# An antibody Fv against glutathione S-transferase omega

An arginine projects from a helix of the target, glutathione S-transferase omega, and meets both chains of the starting antibody Fv. Heavy-chain glutamates pair with its charge, while a light-chain phenylalanine rests against it. The structures and binding effects described here are a prediction model's plausible estimates, and none has been measured.

Target sequence: RSGGSRSAAPGPVPEGVIRLYSMRFCPFAQRTRLVLRAKGISHEVININLKNKPDWFFEKNPFGLVPVLETSKGQLIYESPITCEYLDDAFPGRKLMPSDPYERAFQKMLLEHFSKVLYDQSLHVLGCMSLS

Starting Fv: VH: QVQLVQSGAEVKKPGSSVKVSCKASGYIFTGAAIHWVRQAPGQGLEWMGEIIIKYDATDYNQRFKGRVTITADESTSTAYMELSSLRSEDTAVYYCAREELFGGSVIDIWGQGTLVTVSS VL: DIVMTQTPLSLSVTPGQPASISCRSSQSYLGEYVDPPAHWYLQKPGQSPQLLIYETSDRFSGVPDRFSGSGSGTDFTLKISRVEAEDVGVYYCMQEHSGKFTFGQGTKLEIK

Binder residues carry H: or L: for the heavy or light chain, and target residues have no prefix. Numbering runs sequentially along each chain and follows no antibody scheme.

The arginine is Arg37, and its partners are H:Glu50, H:Glu99 and L:Phe101. Nearby, CDR-H2 covers Leu34 and Ala38, while the light chain extends to Pro10, Arg24, Phe25 and His43. Each variant is made from the current lead, initially the starting Fv, and compared with it.

## The light-chain rim and CDR-H2

L:G99A adds a methyl group to a CDR-L3 glycine that grazes Arg37 and His43. Computationally, the variant binds less well than the current lead, and it is set aside. The alanine grazes only Arg37, the pose shifts, and H:Asp56 loses its backbone hydrogen bond to Arg94. The loop may need the small size or backbone freedom of glycine.

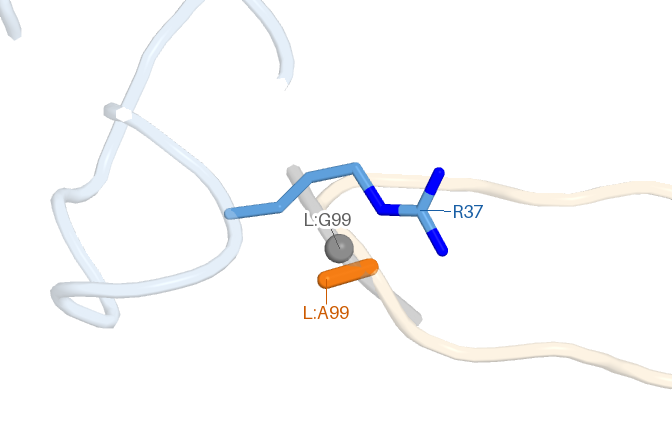
L:G99A beside Arg37, with the old side chain in gray, the new one in orange and the target's residues in blue. Throughout, dashed lines are the polar contacts of just the one model drawn; a bond that most other predictions lack is treated as absent in the text.

L:S98N replaces the adjacent serine, which lies against His43 and hydrogen-bonds to its backbone. The predicted result is about the same binding, so the serine stays. Asparagine keeps the bond to the backbone, adds hydrogen bonds to Ser42 and His43, and now rests on Ser42. These polar contacts may only repay the cost of displacing water.

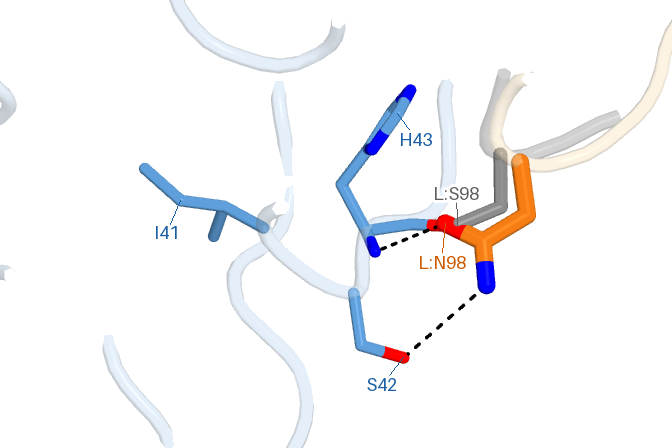
L:S98N with the target's Ile41, Ser42 and His43.

L:S57R alters a CDR-L2 serine that has no stable contact with the target. With this substitution, the modelled Fv appears to bind about as tightly, and the lead is unchanged. The arginine finds no partner either, probably remaining in solvent. The backbone bond from H:Asp56 to Arg94 disappears here without evident cost.

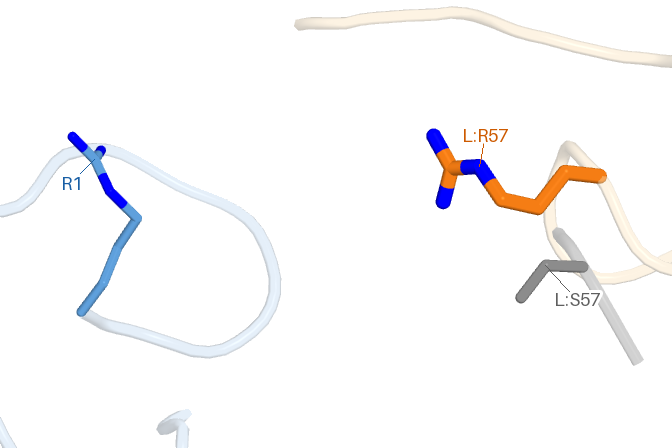
L:S57R with the target's Arg1.

H:Y55K exchanges a CDR-H2 tyrosine that nestles against Leu34, Ala38 and Leu96 and makes a backbone hydrogen bond to Arg94. When it is introduced, predicted binding weakens, so the tyrosine stays. Lysine retains only the Ala38 contact, and H:Ile52 leaves Leu34, although H:Leu101 gains a backbone bond to Gln30. A flexible, charged side chain probably covers these leucines less well than an aromatic ring.

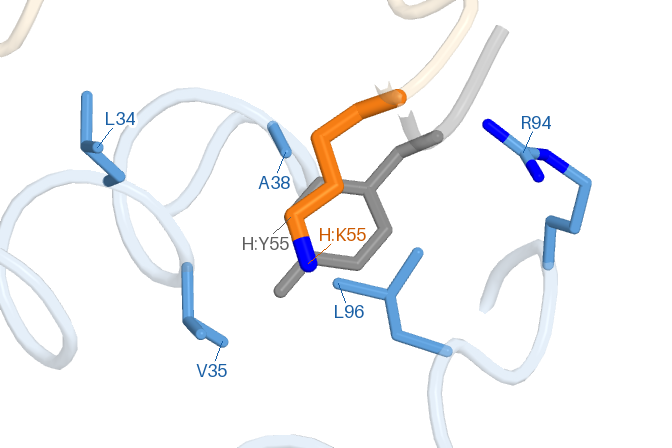
H:Y55K among Leu34, Val35, Ala38, Arg94 and Leu96.

## Around Arg24, Arg37 and Arg94

L:E55Q neutralizes a CDR-L2 glutamate that touches Arg24 and Phe25, holding the former by a salt bridge and a backbone hydrogen bond. The model suggests that affinity stays about where it was, and the lead stands. Glutamine keeps only Phe25, L:Tyr33 gains contact with Trp56, and H:Asp56 loses its backbone bond. This salt bridge seems to contribute little overall.

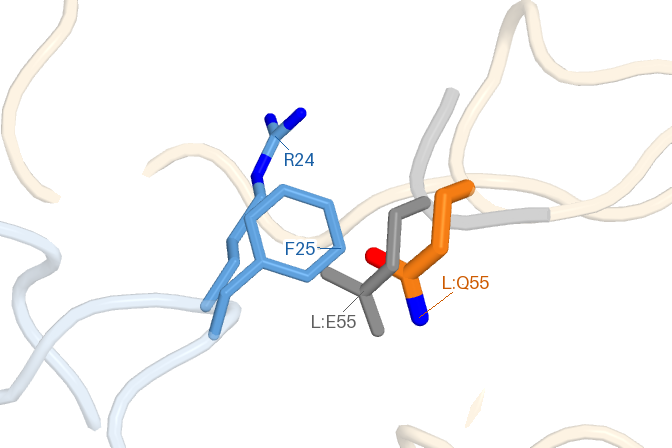
L:E55Q beside Arg24 and Phe25.

H:E99R/L:Y33W changes both a CDR-H3 glutamate paired with Arg37 and a CDR-L1 tyrosine lying on Ala9 and Pro10. Computationally, the variant binds far less well than the current lead and is dropped. No reliable pose emerges, so its contacts are unknown. Repulsion from Arg37 is a plausible cause, but the bulkier tryptophan may also contribute.

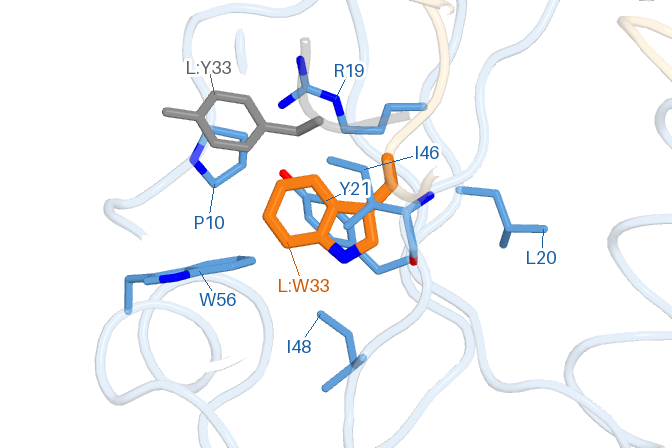
L:Y33W, with the variant laid onto the earlier design's pose, near target residues including Pro10, Tyr21, Ile46 and Trp56.

H:H35Q/L:S57W replaces a CDR-H1 histidine that brushes Arg37 and the unengaged CDR-L2 serine. On balance, predicted binding is unaffected, and neither substitution is kept. Glutamine still brushes Arg37, while tryptophan lies along Arg1, Ser2 and Gly3. L:Tyr33 gains a backbone bond to Arg6, and L:Ser98 a further hydrogen bond to His43. Chain ends are often mobile, which may explain why covering this one yields so little.

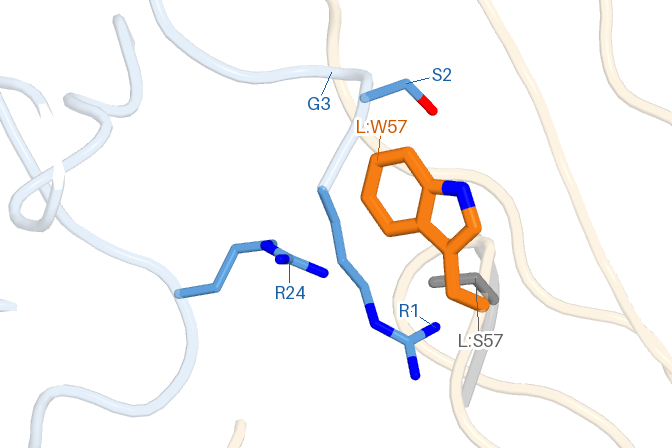
L:S57W with Arg1, Ser2, Gly3 and Arg24.

H:E99D/L:E96V shortens the CDR-H3 partner of Arg37 and removes a CDR-L3 carboxylate paired with Arg33. With these substitutions, the Fv is predicted to bind far less tightly, and both are discarded. The model cannot place the variant with confidence. Aspartate may fall short of Arg37, and valine cannot form a salt bridge, but their effects cannot be separated.

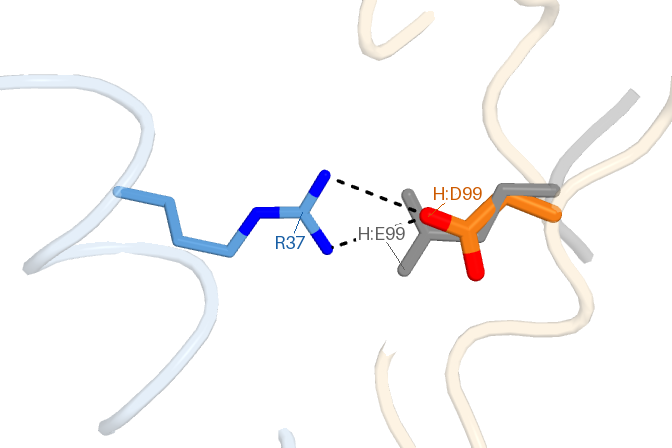
H:E99D with the target's Arg37.

L:T56N changes a CDR-L2 threonine with no lasting target contact. When it enters the current lead, computed binding is essentially unchanged, and it is not retained. Asparagine also stays clear of the target, which probably accounts for the indifference.

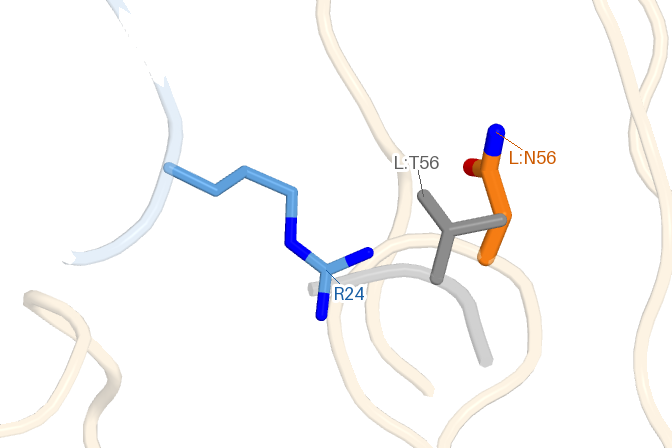
L:T56N with the target's Arg24.

H:D56T removes a CDR-H2 aspartate that holds Arg94 through a salt bridge and a backbone hydrogen bond. The model leaves affinity about where it was, so the lead keeps its aspartate. Threonine merely skims Arg94, suggesting that the ion pair gains little over separate hydration of its charges.

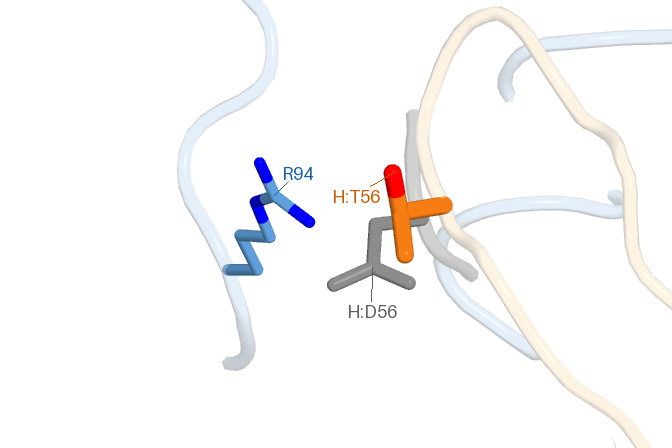
H:D56T beside Arg94.

## The Phe25 loop and the Phe114 helix

H:G104I/L:P37S replaces a CDR-H3 glycine that grazes Phe25 and Gln30, together with a CDR-L1 proline that has no steady partner. Computationally, the variant binds better than the current lead and takes its place. Isoleucine only brushes Phe25, and serine only brushes Arg24. H:Gly103 gains a backbone bond to Gln30, while H:Asp56 loses its own to Arg94. These contacts hardly explain the gain. Altered loop conformation might, but neither substitution can be credited alone.

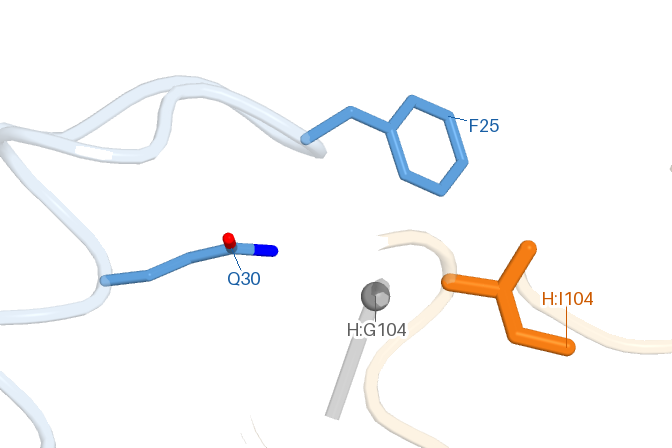
H:G104I beside Phe25 and Gln30.

L:P36R changes the neighboring proline, which makes a backbone hydrogen bond to Arg24 in this lead. The predicted result is no appreciable change in binding, and the proline stays. Arginine makes no stable contact, so the bond appears dispensable.

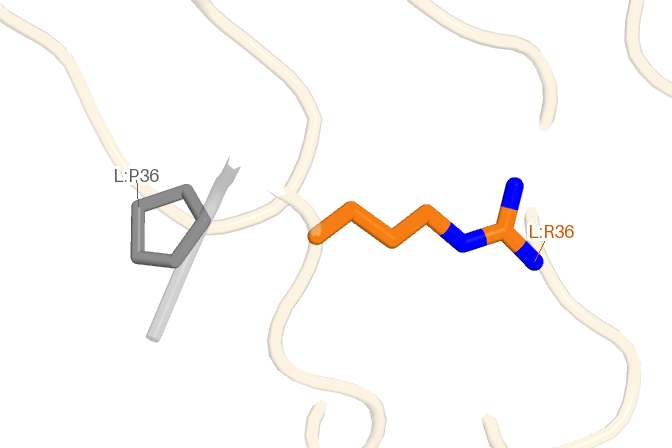
L:P36R, with the old binder laid onto the new pose and no target residue near enough to be drawn.

H:K54I replaces a CDR-H2 lysine that has no settled contact with the target. With it, the modelled Fv appears to bind more tightly and becomes the current lead. Isoleucine fits against Gln107, Leu110, Leu111 and Phe114 and makes a backbone hydrogen bond to Gln107. H:Ile28 now reaches Phe114, and H:Tyr55 trades Ala38 for Val35 and Gln107. Meanwhile, H:Phe102 leaves Gln30, and L:Ser98 loses its bond to the His43 backbone. Burying a branched hydrocarbon on this largely nonpolar helix face, where a charge would be costly to bury, probably outweighs those losses.

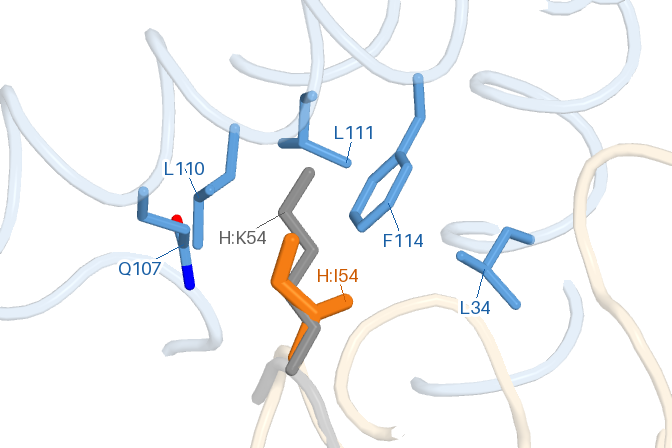
H:K54I among Leu34, Gln107, Leu110, Leu111 and Phe114, with the old binder laid onto the new pose.

## The light-chain and heavy-chain flanks

L:D35Y/L:E55D alters a CDR-L1 aspartate that skims Asn47 and the CDR-L2 glutamate, which now rests only on Phe25. When the pair is introduced, predicted binding is essentially unchanged, and the lead stands. Tyrosine finds no steady partner, while the new aspartate leaves Phe25 to lie against Arg24 in a salt bridge. Pairing with Arg24 from this position again seems to matter little.

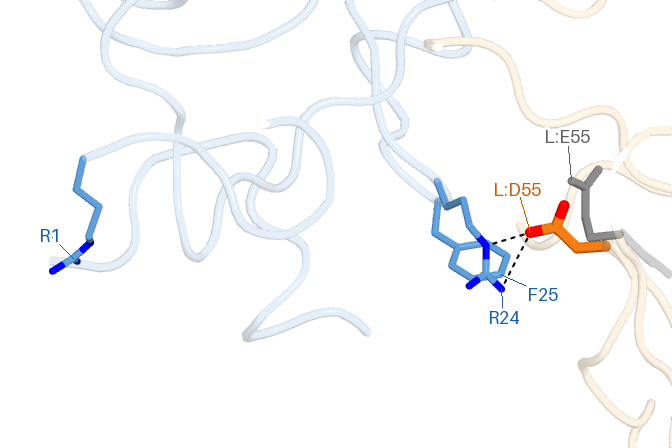
L:E55D with Arg1, Arg24 and Phe25.

H:Y55I/L:Y33K replaces a tyrosine on each chain. In the current lead, H:Tyr55 contacts Leu34, Val35, Leu96, Gln107 and Leu111 and makes a backbone bond to Arg94, while L:Tyr33 lies on Pro10 and Ile46. The model suggests much lower affinity, and both tyrosines stay. Isoleucine keeps only the backbone bond, and lysine just grazes Arg6, Val45 and Ile46. H:Ile52 loses Leu34 and Ala38, and H:Ile54 its bond to Gln107, although H:Phe102 regains Gln30. Lost aromatic packing is the likely cause, with each ring's share unknown.

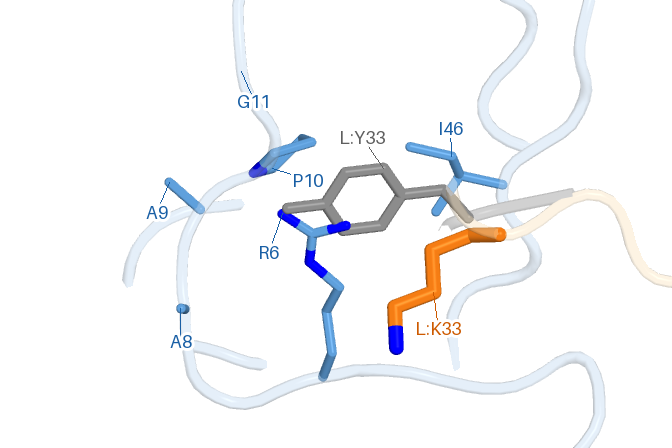
L:Y33K near target residues including Arg6, Ala9, Pro10 and Ile46.

H:F102Y/H:G103A modifies a CDR-H3 phenylalanine seated on Leu111, Phe114 and Leu118 and a glycine that brushes Gln30 and Leu118. Computationally, the variant binds comparably to the current lead and is not carried forward. Tyrosine preserves the ring's contacts and adds Arg31, while alanine settles against Leu118. The original ring probably supplies most of the useful burial already.

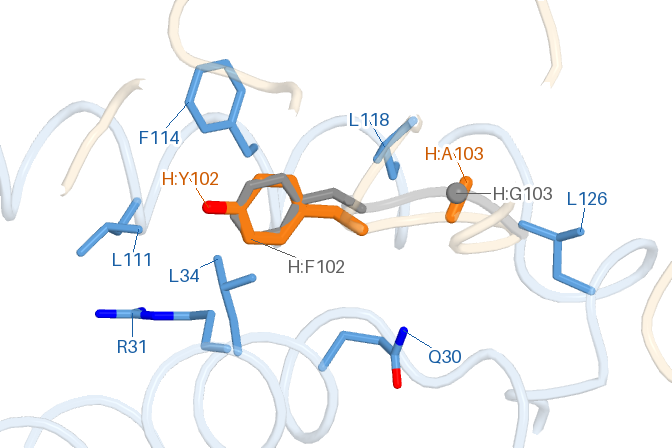
H:F102Y/H:G103A with target residues including Gln30, Arg31, Leu111, Phe114 and Leu118.

## The interface as a whole

The best design overall carries H:K54I/H:G104I/L:P37S. It is predicted to bind far better than the starting Fv, and its interface is modelled with confidence.

Final Fv: VH: QVQLVQSGAEVKKPGSSVKVSCKASGYIFTGAAIHWVRQAPGQGLEWMGEIIIIYDATDYNQRFKGRVTITADESTSTAYMELSSLRSEDTAVYYCAREELFGISVIDIWGQGTLVTVSS VL: DIVMTQTPLSLSVTPGQPASISCRSSQSYLGEYVDPSAHWYLQKPGQSPQLLIYETSDRFSGVPDRFSGSGSGTDFTLKISRVEAEDVGVYYCMQEHSGKFTFGQGTKLEIK

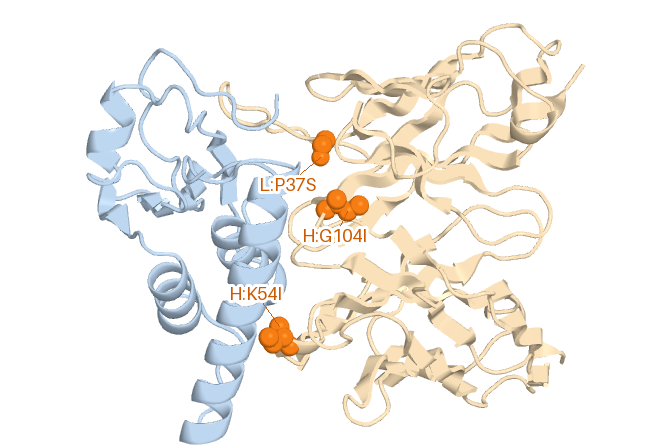
The final complex, with the target in pale blue, the binder in pale orange and the side chains that differ from the start as orange spheres.

The predictions favor nonpolar cover for the target helices bearing Leu34 and Phe114. Branched aliphatic side chains provide it at H:Ile28, H:Ile52, H:Ile54 and H:Leu101, alongside an aromatic ring at H:Tyr55 and either phenylalanine or tyrosine at H:102. They also favor H:Ile104 and L:Ser37 as a pair, and glycine at L:99.

Around Arg37, the favored arrangement keeps H:Glu50, H:Glu99 and L:Phe101, with L:Glu96 and the ring of L:Tyr33 retained elsewhere. The evidence for H:Glu99, L:Glu96 and L:Tyr33 comes from paired substitutions, and that for H:Glu50 and L:Phe101 from contacts alone.

The predictions argue against lysine at H:54 or H:55, against stripping the interface tyrosines, and against disturbing the acidic partners of Arg37 and Arg33 together. Extra polar contacts at the rim, packing on the target's N-terminus, and salt bridges from L:55 to Arg24 or H:56 to Arg94 are expected to add little affinity.